# Substitutions in a minibinder against a Micrococcales pyrophosphatase

The target is a pyrophosphatase from Micrococcales, possibly a single domain: MELHAVGEAVESVSRTYAAKFDLQRTDEWFMLKLQEEVGELTQAFVDLNGMGRDRGLSGDEKREAFANECADVLAHLLLLARSQGVDLPAAVEAKWLRCGTAPTTDTGFARQPH

The starting design is a 72-residue minibinder: SEEEERKALIAKYMKEYNRLMRKLARKIAKFGGNEEDKDEIEDLQDQAEKVRKKMRKPVFGEDDDDEEARHF

Modelled complex:
Amino acid sequence: MELHAVGEAVESVSRTYAAKFDLQRTDEWFMLKLQEEVGELTQAFVDLNGMGRDRGLSGDEKREAFANECADVLAHLLLLARSQGVDLPAAVEAKWLRCGTAPTTDTGFARQPH
Amino acid sequence: SEEEERKALIAKYMKEYNRLMRKLARKIAKFGGNEEDKDEIEDLQDQAEKVRKKMRKPVFGEDDDDEEARHF
């Protein structure tokens, strides 16, 4: 599934959710949700890697929780970017994937941003 | 105005949350495997969650601490 298609699907789900709960998806809402999901991802990482207290999850449950939080972070990043008019594939191309004037034989690797 | 004050309060809490999350990330990166490190990580997570909970009313509206609503 391409990134634009994922963004459109997530937007549709988010609008349905917001209508169901009578939520206003303000600029602050989009930013806070992303911050919250990064926090949840961090907790899932800590749990998965044994860096925190035991919360009673099995190894399989920890892996599933981590994957779910990855999905939540991606979804909320896509929502925030869409709300601000950011074209994420174009931004990624410009920032991470641009080869500059490097020879074609050197195109196997993207330059890393600072 | 009230809206400007609300937005300033939200920005203040977002800044504090981000500060705690950066501190948490540094502690995770320096994790030594001992119980003191685990306790410190848990304490930072608890502090960040408290700030997040304080933000929910001005950002999401009243009564937005419903457990079901937190999944999205």
């Amino acid at each position: 599934m391409e990134l634009h298609a994922v963004g459109e699907a997530v937007e549709s789900v988010s609008r349905t959710y917001a209508a169901k709960f009578d939520l206003q998806r303000t600029d602050e809402w989009f930013m806070l949700k992303l911050q919250e999901e990064v926090g949840e991802l961090t907790q899932a990482f800590v749990d998965l890697n044994g860096m925190g207290r035991d919360r009673g999850l099995s190894g399989d449950e920890k892996r599933e929780a981590f994957a779910n939080e990855c999905a939540d972070v991606l979804a909320h990043l896509l929502l925030l970017a869409r709300s601000q008019g950011v074209d994420l594939p174009a931004a990624v191309e410009a920032k991470w994937l641009r080869c500059g004037t490097a020879p074609t034989t050197d195109t196997g690797f993207a330059r890393q941003p600072h | 105005s009230e809206e400007e004050e609300r937005k300033a309060l939200i920005a203040k809490y977002m800044k504090e949350y981000n500060r705690l999350m950066r501190k948490l990330a540094r502690k995770i990166a320096k994790f030594g495997g001992n119980e003191e490190d685990k306790d410190e990580i848990e304490d930072l997570q608890d502090q960040a969650e408290k700030v997040r909970k304080k933000m929910r009313k001005p950002v999401f509206g009243e009564d937005d601490d419903d457990e079901e609503a937190r999944h999205f």

Two binder helices lie along the target's helical stretch from Glu28 to Asp47 and reach its loop at Met51 to Arg55. The binder's tail touches target Tyr17 and Lys33. All structures and outcomes here are computed, so experiments might disagree.

Each step alters the template, the best design so far. Substitutions are always in the binder, and target residues are labelled as such.

## Step 1: Leu24Thr+Ile28Tyr+Arg52His

Q: Leu24 rests on target Thr42, Ile28 on target Phe45, Val46 and Met51, and Arg52 on target Glu36. What happens to binding?

A: Predicted binding decreases, and no reliable pose emerges. Polar groups may disrupt the first helix's hydrophobic packing, though no substitution is isolated.

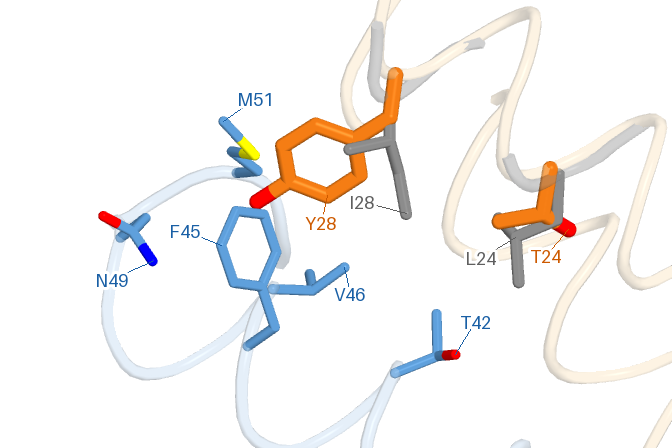
Ile28Tyr and Leu24Thr overlaid on the template's pose near target Thr42, Val46 and Met51, with old side chains gray, new ones orange and target residues blue. Throughout, dashed lines are the polar contacts of just the one model drawn; a bond that most other predictions lack is treated as absent in the text.

## Step 2: Leu24Lys+Ile41Lys+Phe60Trp

Q: Leu24 touches target Thr42, Ile41 target Val46, and Phe60 target Trp29 and Leu32. Do these substitutions affect binding?

A: They seem to: modelled binding weakens, leaving the pose uncertain. Burying two lysines where hydrophobic side chains sat is probably costly.

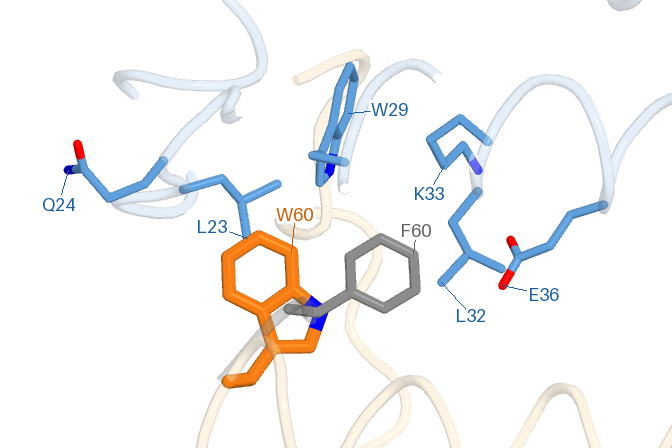
Phe60Trp overlaid on the template's pose near target Trp29 and Leu32.

## Step 3: Lys38His+Gln45Glu+Phe72Leu

Q: Lys38 meets target Met51 and Gly52, Gln45 target Gln43, and Phe72 target Tyr17 and Lys33. Does the variant gain or lose affinity?

A: Neither is predicted, so the template stays. His38 hydrogen-bonds to target Met51's backbone, Glu45 makes only glancing contact, and Leu72 keeps both partners. Small gains and losses may cancel.

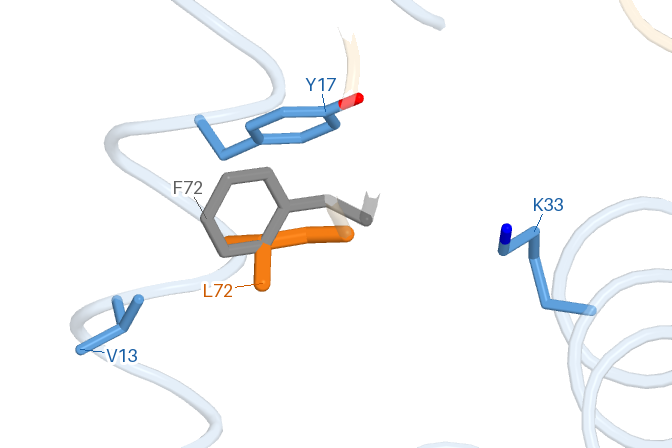
Phe72Leu beside target Tyr17 and Lys33.

## Step 4: Gln45Leu+Glu49Lys

Q: On the second helix, Gln45 touches target Gln43, while Glu49 has no steady partner. Would these substitutions help or hurt?

A: They are predicted to help, and both enter the template. Leu45 packs against target Thr42, Gln43 and Val46, while Lys49 grazes target Glu40. Broader hydrophobic packing and a complementary charge may both contribute.

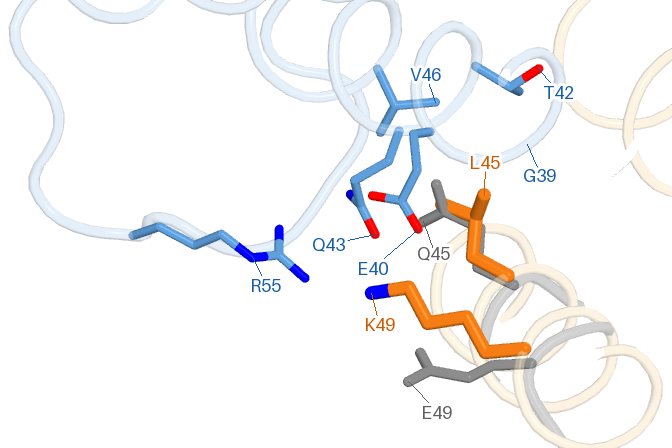
Gln45Leu and Glu49Lys near target Glu40, Thr42, Gln43 and Val46.

## Step 5: Val59Trp

Q: Val59 sits against target Glu28, Trp29 and Leu32. Does tryptophan improve binding?

A: No, it is predicted to be roughly neutral and is not kept. Trp59 reaches target Leu23 and hydrogen-bonds to target Gln24's backbone, but neighbouring Phe60 loses contacts, perhaps offsetting the gain.

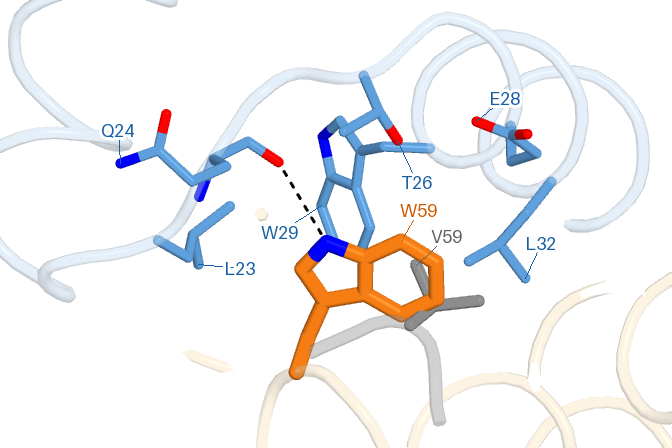
Val59Trp near target Leu23, Gln24 and Trp29, with the old binder overlaid on the new pose.

## Step 6: Arg6His+Phe31Leu

Q: Arg6 forms a salt bridge with target Glu28, and Phe31 covers target Met51. Would you expect these substitutions to destabilise the complex?

A: Yes, the modelled complex is likely destabilised, with no dependable pose. Losing either the charge pair or the aromatic ring could be responsible.

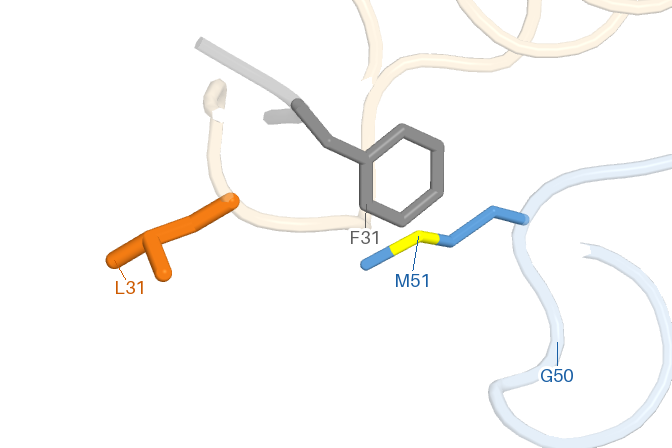
Phe31Leu overlaid on the template's pose near target Met51.

## Step 7: Tyr17Phe+Leu24Lys+Glu68Tyr

Q: Binder Tyr17 hydrogen-bonds to the target backbone at Gln35 and Gly39, Leu24 touches target Thr42, and Glu68 target Phe21. What happens to binding?

A: Predicted binding decreases, and the binder's placement is unclear. Every variant replacing Leu24 fares poorly, suggesting a need for its hydrophobic side chain, although it never changes alone.

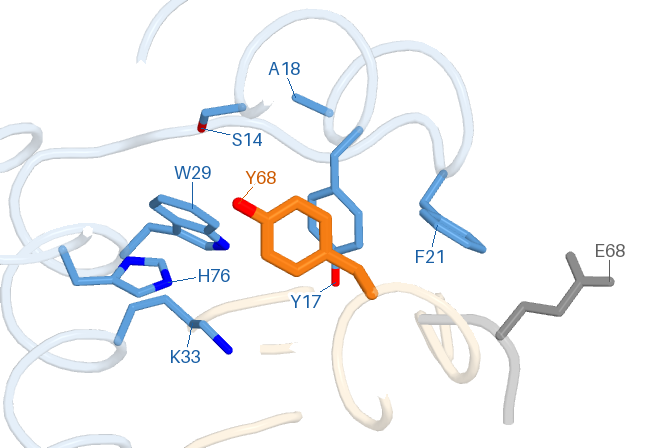
Glu68Tyr overlaid on the template's pose near target Tyr17 and Phe21.

## Step 8: Ile10Val+Phe31Leu+Ala69Asp

Q: Ile10 contacts target Glu28, Phe31 target Met51, and Ala69's backbone bonds to target Tyr17. Is binding affected?

A: Apparently so: predicted binding weakens, without a trustworthy pose. Phe31Leu is shared with step 6, making the lost ring a suspect.

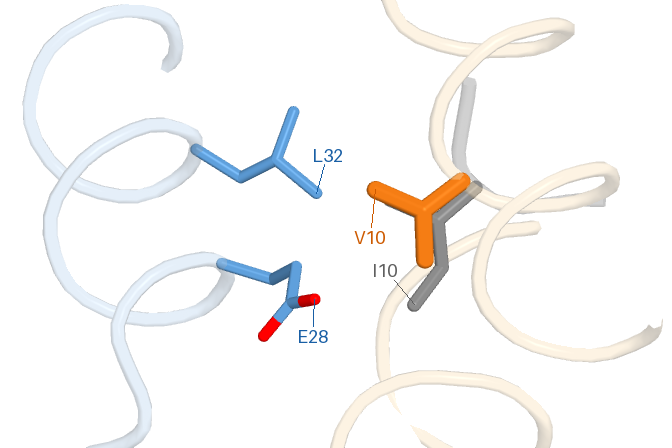
Ile10Val near target Glu28 and Leu32.

## Step 9: Arg52Tyr+Phe60Asp

Q: Arg52 packs on target Glu36 and pairs with target Glu40, while Phe60 touches target Trp29, Leu32 and Lys33. Is affinity gained or lost?

A: Neither is predicted, and the template stands. Tyr52 keeps both partners, with a hydrogen bond replacing the salt bridge. Asp60 touches only target Leu23; the contacts do not explain why the lost packing is tolerated.

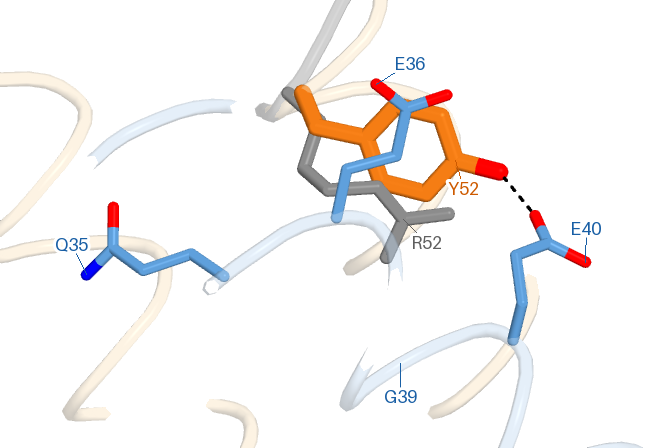
Arg52Tyr beside target Glu36 and Glu40.

## Step 10: Glu68Arg+Phe72His

Q: In the tail, Glu68 touches target Phe21, and Phe72 target Val13 and Tyr17. Would these substitutions help or hurt?

A: Neither, really, by prediction, so they are dropped. Arg68 brushes target Tyr17 and Leu23, and His72 has no steady partner. These tail contacts probably contribute little.

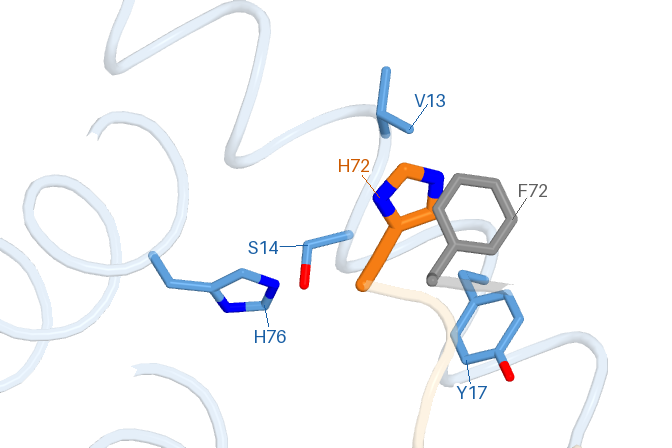
Phe72His near target Val13 and Tyr17.

## Step 11: Met55Val

Q: Met55, on the second helix, packs against target Leu32. Does valine improve binding?

A: Yes, predicted binding improves, and Val55 joins the template. It only skims target Leu32, but Met21 gains target Gly39 and Thr42, and Lys49 hydrogen-bonds to target Gln43. The shorter side chain may let the helices settle more snugly.

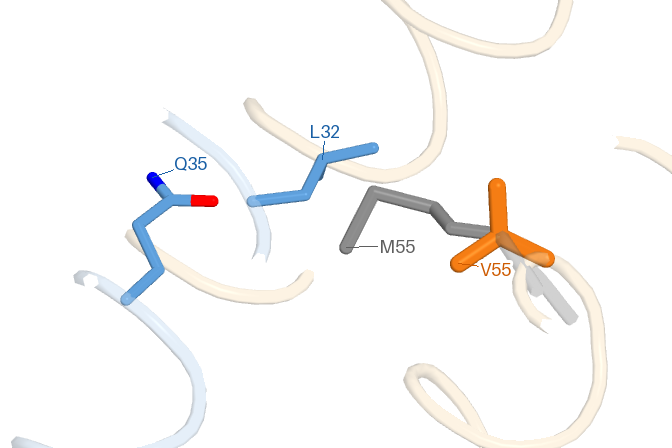
Met55Val near target Leu32 and Gln35.

## Step 12: Tyr17Asn+Asp63Leu

Q: Binder Tyr17 packs against target Gln35 and Glu36 and hydrogen-bonds to their backbone, while loop residue Asp63 has no steady partner. Would these substitutions destabilise the complex?

A: No, the modelled complex is likely stabilised, and both are carried forward. Asn17 scarcely reaches target Gln35, Leu63 packs on target Leu23, and Lys49 forms a salt bridge with target Glu40. The new contacts may outweigh the lost hydrogen bonds.

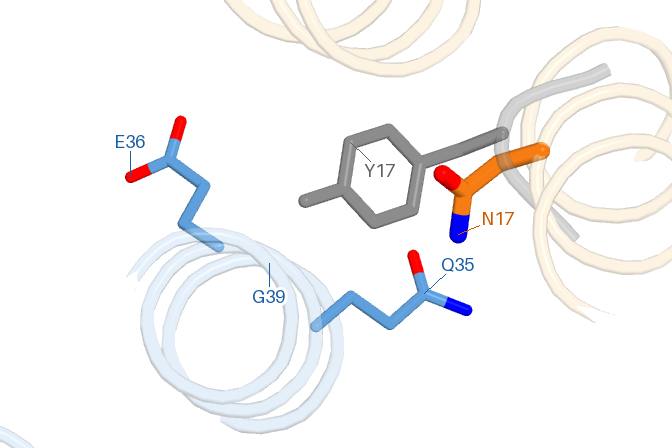
Tyr17Asn near target Gln35, Glu36 and Gly39.

## Step 13: Lys30Ala+Ala69Val+His71Arg

Q: Ala69 touches target Phe21, while Lys30 and His71 lack steady partners. What happens to binding?

A: Predicted binding stays put, as does the template. Val69 keeps target Phe21, Arg71 grazes target Lys33, and Ala30 stays free, so the interface probably changes little.

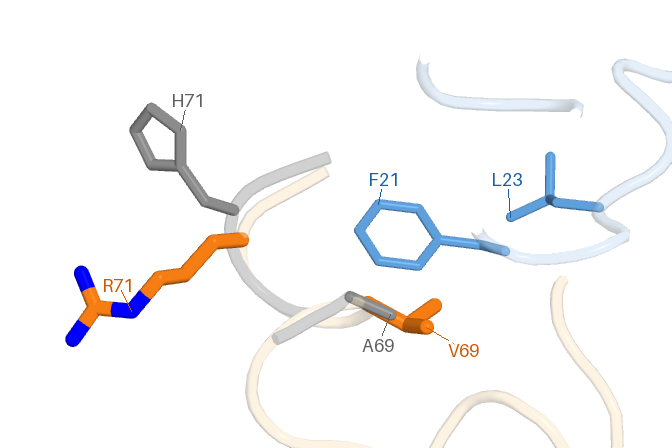
Ala69Val and His71Arg near target Phe21 and Leu23.

## Step 14: Leu9Lys+Ala69Val

Q: Leu9, on the first helix, makes no steady target contact, and Ala69 meets target Phe21. Do these substitutions affect binding?

A: They do not appear to in the prediction, and neither is kept. Lys9 finds no partner, and Val69 seems simply to do alanine's job against target Phe21.

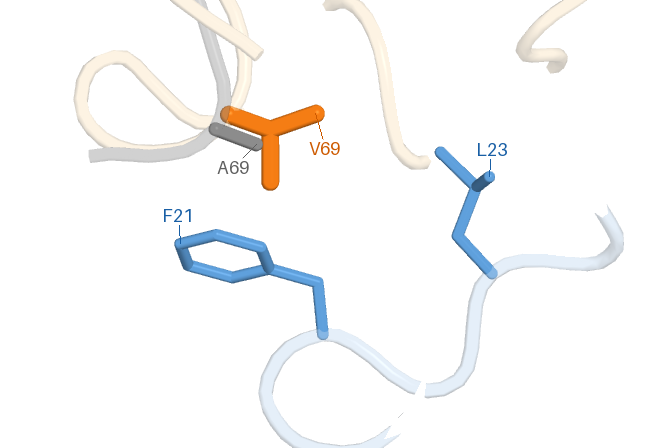
Ala69Val beside target Phe21 and Leu23.

## Step 15: Arg6Val+Phe31Met+Glu42Thr

Q: Arg6 grazes target Glu28, and Phe31 covers target Met51. Glu42, though near target Asp47, forms salt bridges with target Arg53 and Arg55 and hydrogen-bonds to target Gln43. Is affinity gained or lost?

A: Predicted affinity falls sharply, and no convincing pose remains. Short, neutral threonine cannot form those salt bridges, a plausible cause, but the other two losses may share the blame.

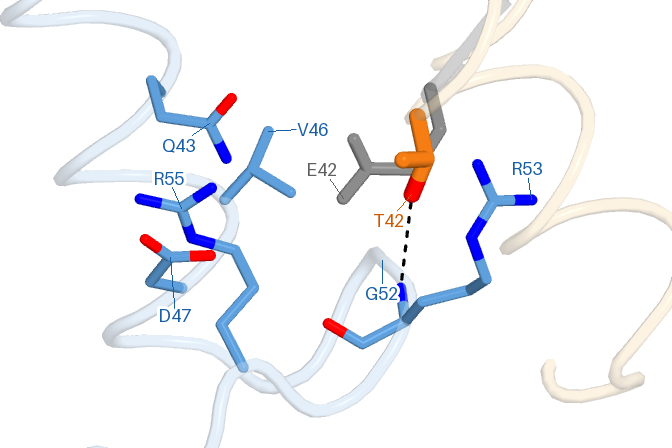
Glu42Thr near target Gln43, Asp47, Arg53 and Arg55.

## Step 16: Pro58Ala+Ala69Val

Q: Pro58, in the second helix, has no steady target contact, and Ala69 touches target Phe21. Would these substitutions help or hurt?

A: They are predicted to hurt badly. Ala58 stays free and the tail gains backbone hydrogen bonds, but Val59 loses target Glu28 and Trp29, and Phe60 loses target Leu23. Since Ala69Val is tolerated in steps 13 and 14, Pro58Ala is the likely cause. Proline may shape the helix end to present its neighbours.

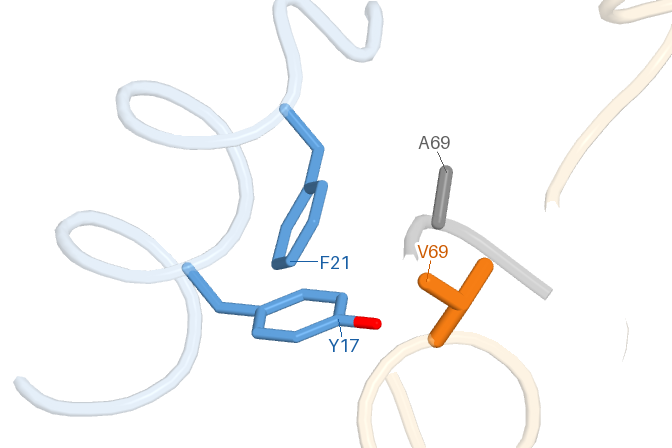
Ala69Val beside target Tyr17 and Phe21.

## Step 17: Leu9Lys+Phe60Leu+Ala69Val

Q: Leu9 has no steady partner, Phe60 touches target Leu23, Trp29 and Leu32, and Ala69 target Phe21. Does this combination improve binding?

A: No, predicted binding worsens. Leu60 misses target Leu23, Val69 loses its contact, and Lys49's salt bridge disappears. Only Phe60Leu separates this from step 14, so it seems harmful in this setting, perhaps by shifting the pose.

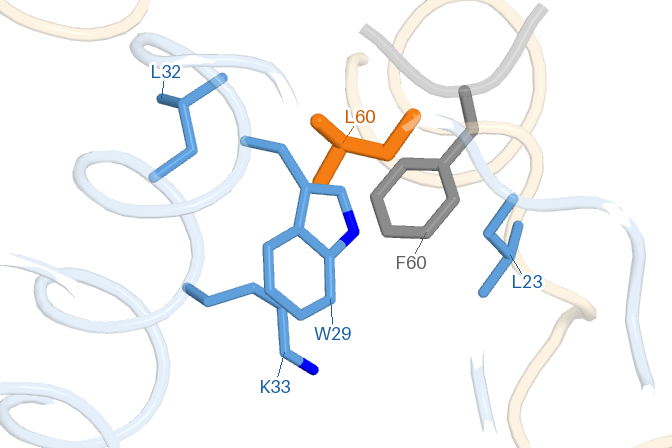
Phe60Leu near target Leu23, Trp29 and Leu32.

## Step 18: Lys50Glu+Phe60Leu+Asp64Ala

Q: Phe60 touches target Leu23, Trp29 and Leu32, while Lys50 and Asp64 lack steady partners. Would these substitutions destabilise the complex?

A: No, the modelled complex is likely stabilised, and all three enter the template. Leu60 contacts target Leu23 and Trp29, and His71's backbone bonds to target Lys33. Glu50 and Ala64 stay free, so contacts do not readily explain the gain. Given step 17, leucine's effect seems to depend on context.

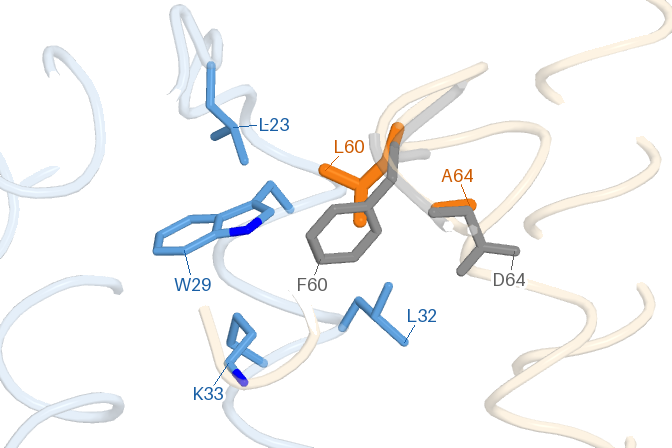
Phe60Leu and Asp64Ala near target Leu23 and Trp29.

## What this target wants

The best design carries Tyr17Asn+Gln45Leu+Glu49Lys+Lys50Glu+Met55Val+Phe60Leu+Asp63Leu+Asp64Ala. It is predicted to bind far better than the start, with a confidently modelled interface.

Final sequence: SEEEERKALIAKYMKENNRLMRKLARKIAKFGGNEEDKDEIEDLLDQAKEVRKKVRKPVLGELADDEEARHF

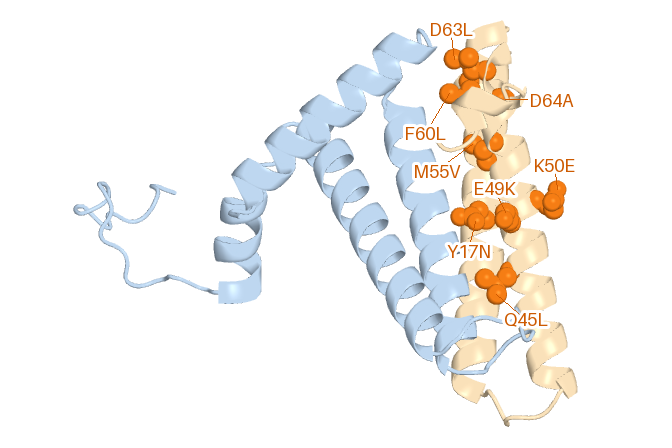
The final complex, target pale blue and binder pale orange, with side chains that differ from the start as orange spheres.

The predictions favour hydrophobic binder residues Met21, Leu24, Ile28, Ile41 and Leu45 over target Thr42 and Val46, with aromatic Phe31 on target Met51. Around target Leu23, Trp29 and Leu32, they favour compact Val55 followed by Pro58, Val59 and Leu63. Position 60 depends on context.

They also favour matching charges: binder Glu42 and Asp46 facing target Arg53, and binder Arg6, Lys49 and Arg56 facing target Glu28, Glu40 and Glu36, respectively. Several tail substitutions are tolerated.

The predictions argue against polar or charged replacements at binder positions 24, 28 and 41, and against removing Arg6, Phe31, Glu42 or Pro58, although most of this evidence comes from combined substitutions.